# Editing a minibinder against a DUF985 protein

The target was a DUF985 domain-containing protein from Gammaproteobacteria: MKHYQHWIDHLQLTPHPEGGYYRRIYESKHPIQTDNGKRHSATAIQFLLTSGDFSAWHRIKSDELWFYQQGCPLVIRSINSAGELSETYLGAEHELTACVSANTWFCSEPITAKPSDYSLVSCMVTPGFDFADFEMGKKEQLAAHYPKHTALINRLCRD

The starting design was a 65-residue minibinder: VSRFSNSSESLRDLFRMLERMYRRNRAELDELEAEGRGGSARARNIRRVMEELLERMRKLRRKMQ

Co-folded model of the target and the binder:
Amino acid sequence: MKHYQHWIDHLQLTPHPEGGYYRRIYESKHPIQTDNGKRHSATAIQFLLTSGDFSAWHRIKSDELWFYQQGCPLVIRSINSAGELSETYLGAEHELTACVSANTWFCSEPITAKPSDYSLVSCMVTPGFDFADFEMGKKEQLAAHYPKHTALINRLCRD
Amino acid sequence: VSRFSNSSESLRDLFRMLERMYRRNRAELDELEAEGRGGSARARNIRRVMEELLERMRKLRRKMQ
């Protein structure tokens, strides 16, 4: 397995506010109207999570498809409207795709053994991603709403 | 009036997020420069991304006034 710096350089990835590194690789030229303004009909990124890092708890107003590409397995954790936690494992010997529905709180982290390990995925968002739709979880507020998951929330938020 | 207050908080959250992205890119660029890679393709791309972030923050700050 190549060191994650190879992929950061090769794919020209930059830091993402939720964690990890990304680059937008696709923007549909077909706009659609949403309740929150015009968006591309779809956008896609390449996304890399390194050993010890995570995609913090967040939500968006669009569906997000995750496609495993390479590296160590990655777990996606989501909390539904009833407060129930779900876990999906992406990897060469796990699920190859997953969908997180709009307005669902979720986070992810790679399952790594060595400091050089990483998970590389592609993510597609429809309607297309805009930071105006993006909400990072805040420890106190999110844990108050989902107290059963307080430990996990506290570990995987960035505030 | 209360909806306007909520909109202002959302805009401030977005601005802080863009600021964090800028700082992370700045830190990455500083590391590349310390390694003698300040002229690399990666360093040039990071500078371009940082400029885009600054422009978005300037536009957003105007909306917050």

The site included a helical patch of the target around Ile8 and Asp9, a stretch from Gln12 to Pro17 with Tyr21 nearby, and a segment from Asp130 to Met136 containing Phe131 and Phe134. The binder had two helices joined by a loop. All structures and effects on binding described here were computed, not measured in a laboratory.

## Step 1: D13R and M17V

Both edits lay in the binder's first helix. The starting design could not be placed reliably on the target, so Asp13 and Met17 had no known partners.

The pair was expected to enhance affinity and became the running best. Arg13 rested against target Glu135, and Val17 against Pro17, Phe131 and Phe134. A positive charge plausibly suited the glutamate, and a compact nonpolar side chain the rings, though their contributions could not be separated.

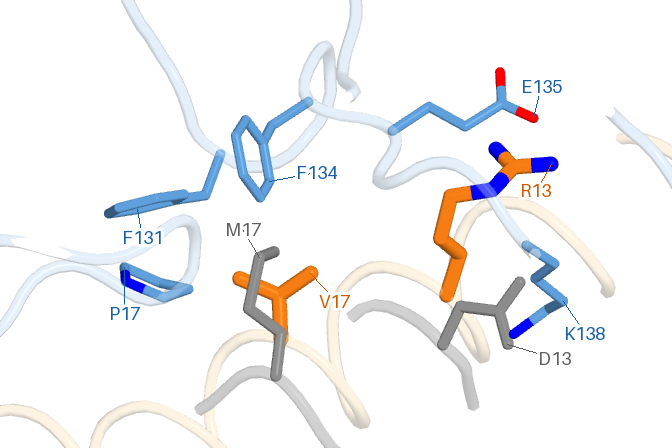
M17V and D13R near target Pro17, Phe131, Phe134 and Glu135, with old side chains gray, new ones orange and target residues blue. These views use one predicted model apiece and draw its polar contacts as dashes; only those that persist from model to model count as bonds in the text.

## Step 2: L14T and E28A

In the first helix, Leu14 lay against target Phe131 and Ala132, while Glu28 touched Pro15 and hydrogen-bonded to Tyr21.

These edits were expected to reduce affinity sharply and were dropped. No dependable binding mode remained, perhaps because the shorter side chains withdrew support from both ends of the helix's contact surface.

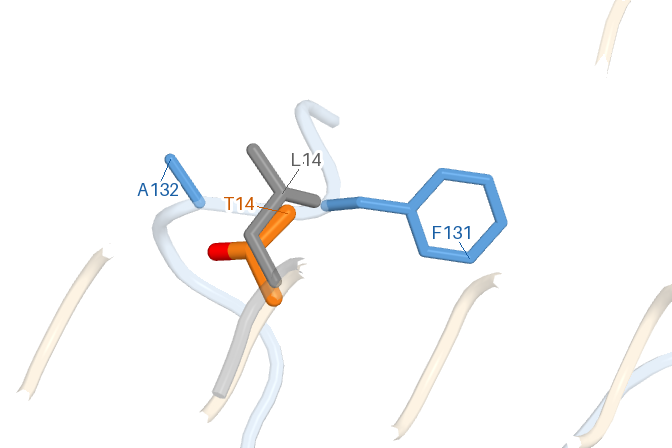
L14T beside target Phe131 and Ala132.

## Step 3: I46E and V49A

Ile46 and Val49, in the binder's second helix, only grazed target Thr14.

A large loss of affinity was expected, and the running best stood. The variant's placement became uncertain. Such light contacts hardly explained this; the nonpolar residues may also have helped hold the binder's helices together.

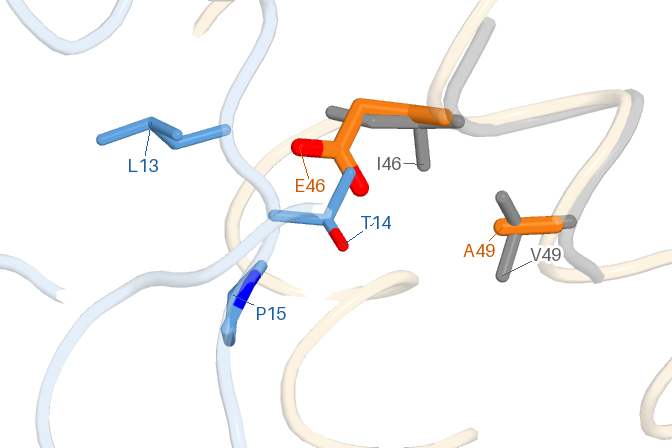
V49A and I46E near target Leu13, Thr14 and Pro15.

## Step 4: R24L and E51A

Arg24, in the first helix, touched target Pro15 and hydrogen-bonded to the His16 backbone, but sat near the like-charged Arg158. Glu51, in the second helix, had no regular partner.

This combination was expected to enhance affinity greatly, and both edits were carried forward. Leu24 kept the Pro15 contact, Ala51 stayed clear of the target, and binder Arg42 lost its contact with Ile8. Covering the proline without charge repulsion may have outweighed the lost hydrogen bond, although E51A could also have contributed.

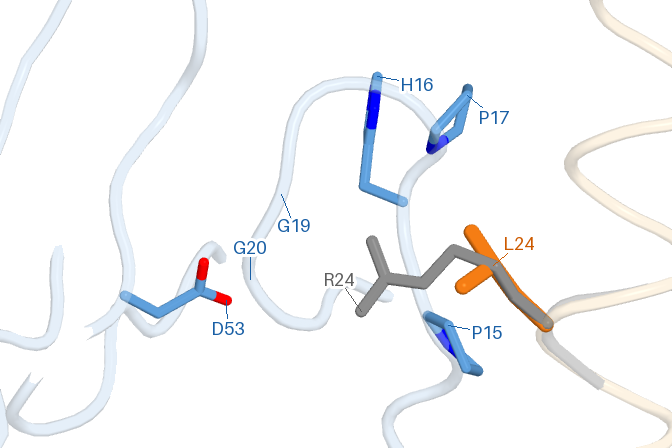
R24L beside target Pro15, His16 and Pro17.

## Step 5: V17Y and R20M

Binder Val17 sat against target Pro17, Phe131 and Phe134. One turn along, Arg20 touched Pro17 and hydrogen-bonded to its backbone, close to the positive Arg158.

The variant was rejected, with affinity expected to fall steeply. Tyr17 left Pro17 and reached Met136, hydrogen-bonding to its backbone, while Met20 kept only nonpolar contact with Pro17. Binder Asn45 gained a hydrogen bond to Gln12, but Arg13 left Glu135. The bulky ring may have displaced the helix, or Arg20's hydrogen bond may have been missed.

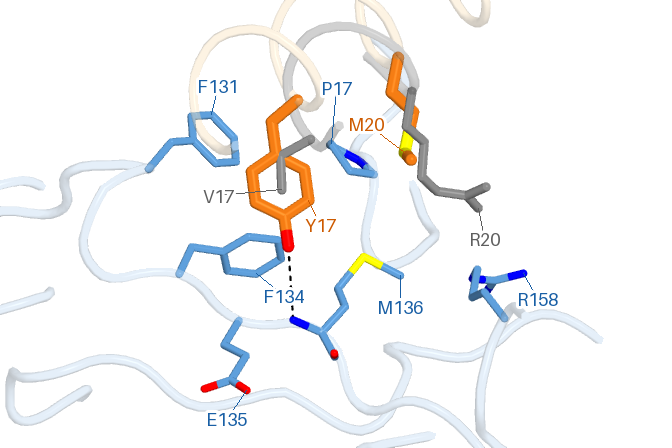
V17Y and R20M among target Pro17, Phe131, Phe134, Met136 and Arg158.

## Step 6: R13L and R56K

Binder Arg13 leaned on target Glu135, and Arg56, in the second helix, brushed Asp130 and Phe131.

The edits were expected to reduce affinity and were not kept. Neither Leu13 nor Lys56 held a lasting contact, suggesting that arginine's reach and charge helped along this acidic edge.

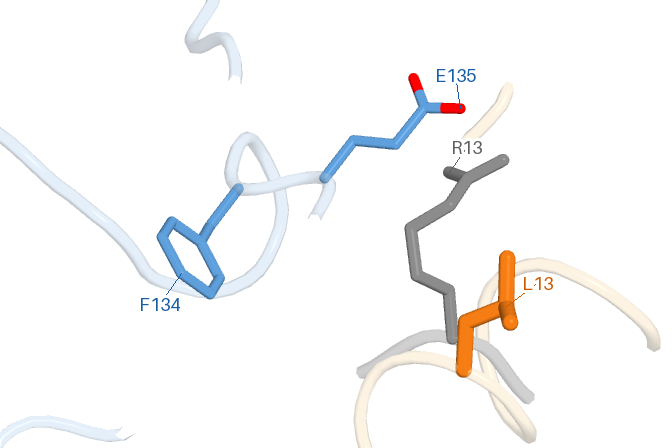
R13L near target Phe134 and Glu135.

## Step 7: R16E and R37K

Arg16, in the first helix, lay near the like-charged target Lys138. Arg37, in the binder's loop, formed a salt bridge with Asp9.

Expected affinity was essentially unchanged, so the running best remained. Glu16 just reached Lys138, and Lys37 lost the bridge. Either the effects cancelled or these peripheral charges mattered little.

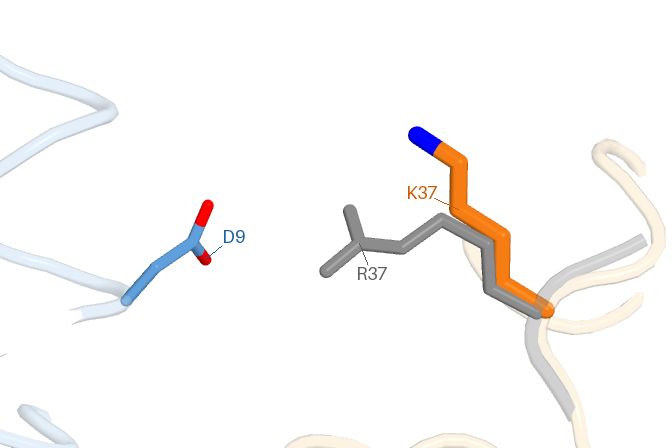
R37K beside target Asp9.

## Step 8: L14T, N45Q and I46V

Binder Leu14 covered target Phe131 and Ala132. In the second helix, Asn45 skimmed Gln12 and Thr14, and Ile46 skimmed Thr14.

Together the edits were expected to reduce affinity severely, and all were discarded. Thr14 of the binder kept only faint contact, and Val46 none. Gln45 hydrogen-bonded to the target's Gln12 backbone, and binder Met21 and Asn25 gained contacts with Tyr22 and Thr14, but Arg13 and Arg37 lost their acidic partners. New polar contacts apparently could not offset these losses and the thinner nonpolar cover.

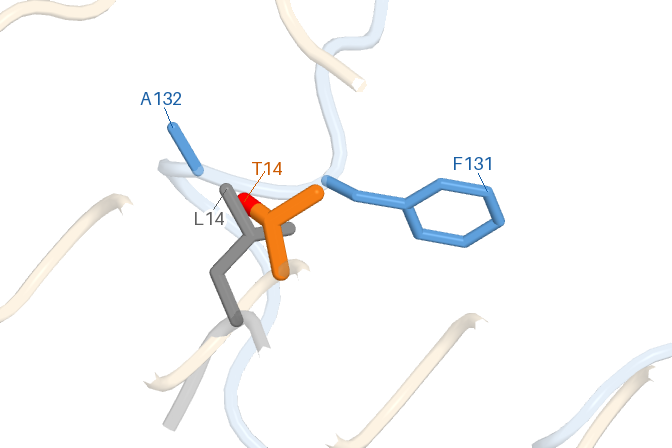
L14T next to target Phe131 and Ala132.

## Step 9: R42L, N45Q and K59D

All three edits lay in the second helix. Arg42 hydrogen-bonded to the backbone of target Ile8 and Leu13 and formed a salt bridge with Asp9. Asn45 lightly touched Gln12 and Thr14, and Lys59 had no consistent partner.

The trio was expected to enhance affinity and became the running best. Leu42 and Gln45 both settled against Gln12, Asp59 remained free, and binder Asn25 gained contact with Pro15. Close packing may have served better than polar bonds that compete with water, but no edit was isolated, and N45Q had also appeared in the rejected step 8.

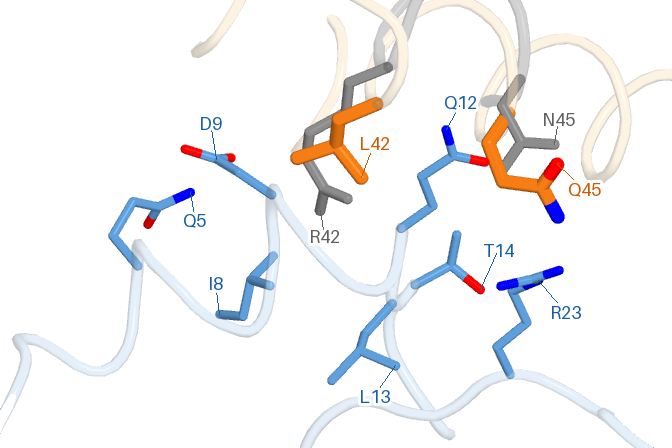
R42L and N45Q near target Ile8, Asp9, Gln12, Leu13 and Thr14.

## Step 10: L42F, Q45N and R56K

Binder Leu42 and Gln45 rested on target Gln12, and in the running best Arg56 now formed a salt bridge with Asp130.

Affinity was expected to drop substantially, so nothing was adopted. Phe42 added contact with Ile8, but Asn45 only brushed Gln12 and Thr14, and Lys56 lost the bridge. Shorter reach at positions 45 and 56, or crowding by the ring, could have been responsible.

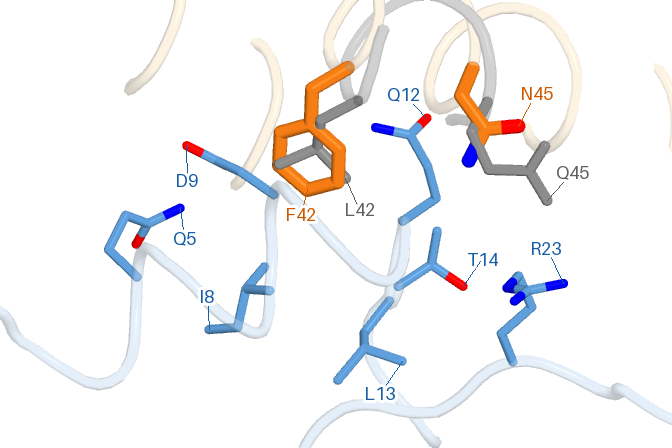
L42F and Q45N near target Ile8, Gln12 and Thr14.

## Step 11: R37K, L42I and V49S

Binder Arg37 paired with target Asp9, Leu42 lay against Gln12, and Val49 grazed Thr14.

This set was expected to reduce affinity heavily and was set aside. Ile42 still met Gln12, but Lys37 and Ser49 made no stable contact, and binder Asn25 and Gln45 lost theirs. Since R37K had been tolerated alongside R16E, suspicion fell on isoleucine's different branching or a polar serine weakening the second helix's packing.

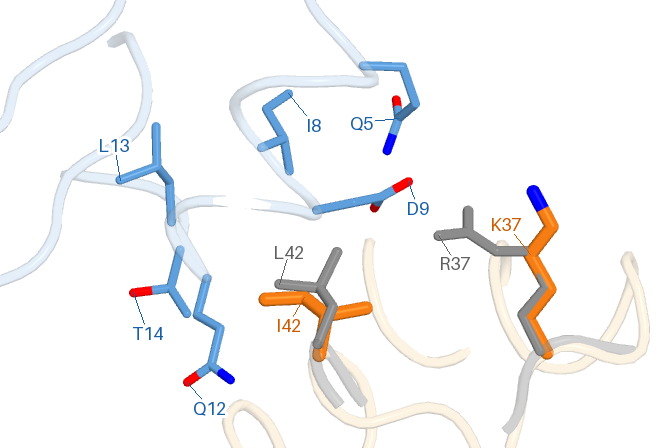
L42I and R37K near target Ile8, Asp9 and Gln12.

## Step 12: L14V and E28I

Binder Leu14 contacted target Phe131 and Ala132, and Glu28 lay along Pro15 and Tyr21.

A major reduction in affinity was expected, leaving the running best in place. The complex could no longer be modelled with confidence. Both replacements branch close to the backbone, which may have cost reach and helix stability.

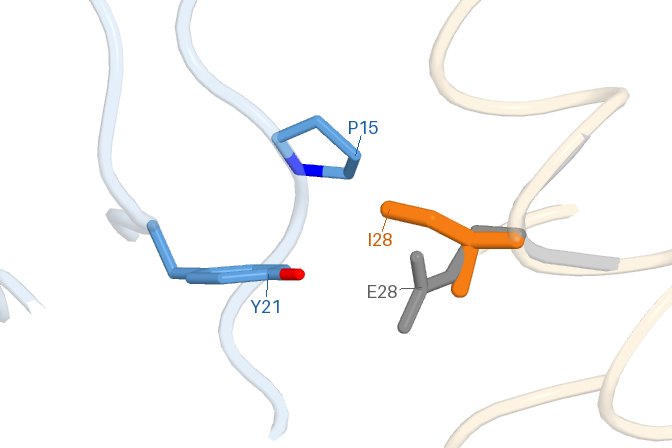
E28I near target Pro15 and Tyr21, with the variant laid onto the earlier design's pose.

## Step 13: E9A and R58G

Neither Glu9, in the binder's first helix, nor Arg58, in its second, regularly touched the target.

No appreciable change in affinity was expected, and the edits were not retained. Both positions stayed out of contact, which probably explained the tolerance. Binder Arg13 lost touch with Glu135, suggesting that this contact was not essential.

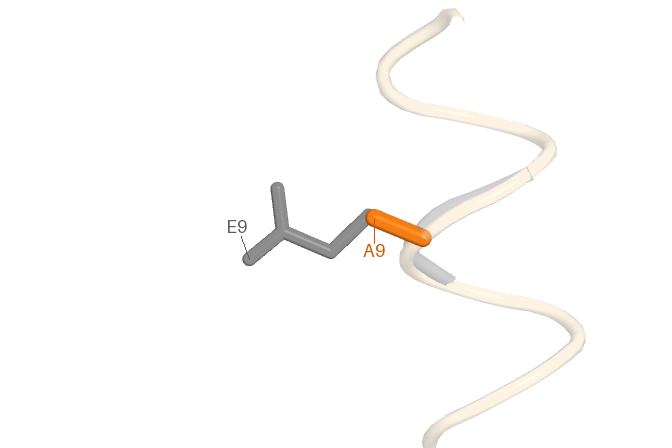
E9A, with no target residue close enough to be drawn.

## Step 14: R13I and V17W

Binder Arg13 touched target Glu135, while Val17 nestled against Pro17, Phe131 and Phe134.

The pair was expected to reduce affinity drastically and was abandoned. No reliable arrangement of the complex emerged. Tryptophan was probably too large for valine's space, and isoleucine offered the glutamate no complementary charge.

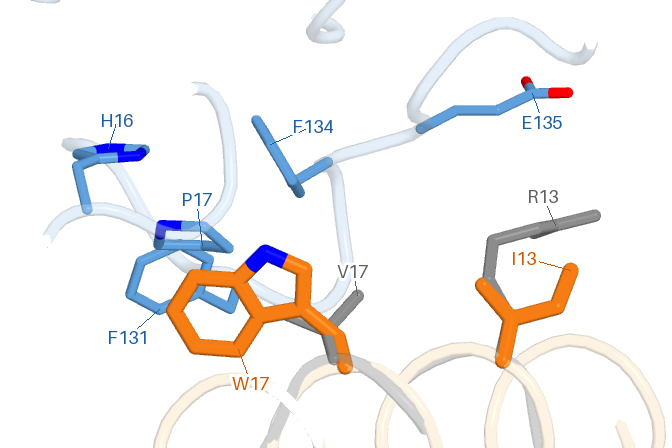
V17W and R13I near target Pro17, Phe131, Phe134 and Glu135, with the variant laid onto the earlier design's pose.

## Step 15: L14F, M21V and A41N

In the first helix, Leu14 met target Phe131 and Ala132, and Met21 met Pro17 and Phe131. Ala41, in the second, brushed Gln12.

Lower affinity was expected, and the running best held. Each new residue kept its predecessor's partners, while binder Leu18 gained Phe131 and Val17 lost Pro17. The contacts explained little, though redistributing bulk may have tilted the helix.

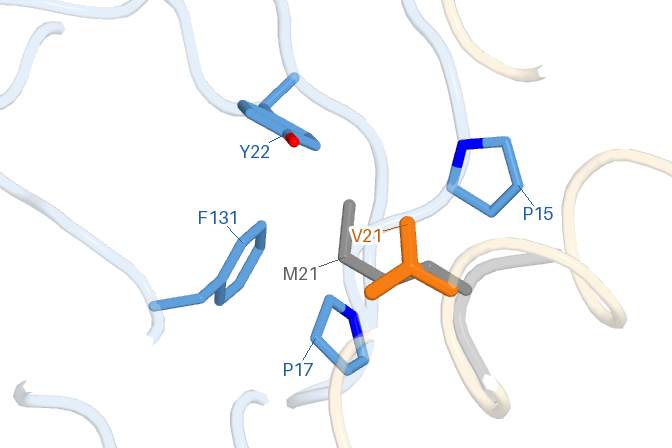
M21V near target Pro15, Pro17, Tyr22 and Phe131.

## Step 16: V17F, R20Y and E28Y

Along the first helix, Val17 touched target Pro17, Phe131 and Phe134, Arg20 hydrogen-bonded to the Pro17 backbone, and Glu28 lay against Pro15 and Tyr21.

These edits were expected to reduce affinity greatly and were rejected. The binder shifted position, none of the new rings found a steady partner, and Arg13 and Asn25 lost their contacts. The added bulk probably did not fit the original surface.

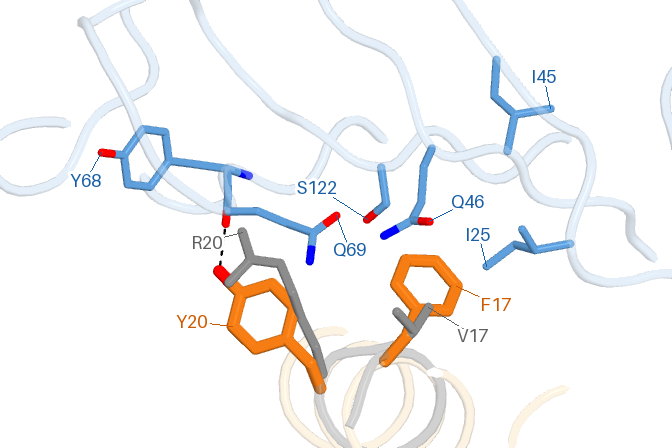
V17F and R20Y, with the old binder laid onto the new pose, near target Ile25, Ile45, Gln46, Tyr68, Gln69 and Ser122.

## The final design

The overall best came from step 9 and carried D13R, M17V, R24L, R42L, N45Q, E51A and K59D. Its interface was modelled confidently, and its expected affinity far exceeded that of the start.

Final sequence: VSRFSNSSESLRRLFRVLERMYRLNRAELDELEAEGRGGSALARQIRRVMAELLERMRDLRRKMQ

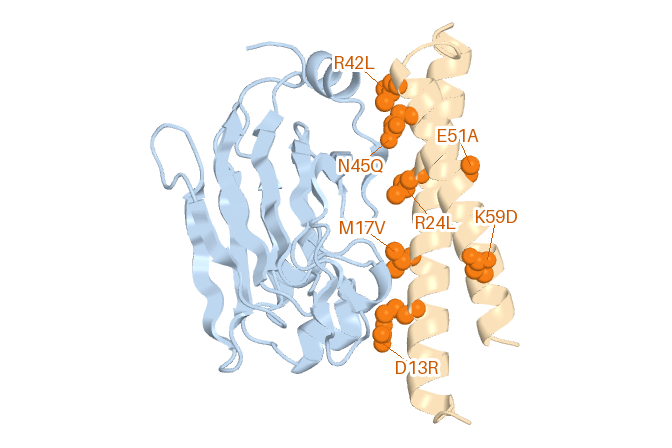
The final complex, with the target pale blue, the binder pale orange and side chains that differ from the start as orange spheres.

## What this target wants from a binder

The predictions favored a first helix with moderately sized nonpolar side chains: Leu14, Val17 and Met21 over the target's Phe131 and Pro17 patch, and Leu24 on Pro15. Binder Arg20 supplied a backbone hydrogen bond, while Asn25 and Glu28 extended the interface across Pro15 and toward Tyr21. On the second helix, the favored design had Leu42 and Gln45 against target Gln12 and kept Ile46 and Val49 nonpolar. Arginines at 13, 37 and 56 faced the target's acidic residues, although the contacts at 13 and 37 could be lost without an evident predicted cost.

The predictions disfavored aromatic residues at binder position 17, every replacement tried for Leu14 or Glu28, and smaller or polar residues at 46 and 49. Because edits always came in groups, these preferences rested on recurring patterns rather than isolated effects.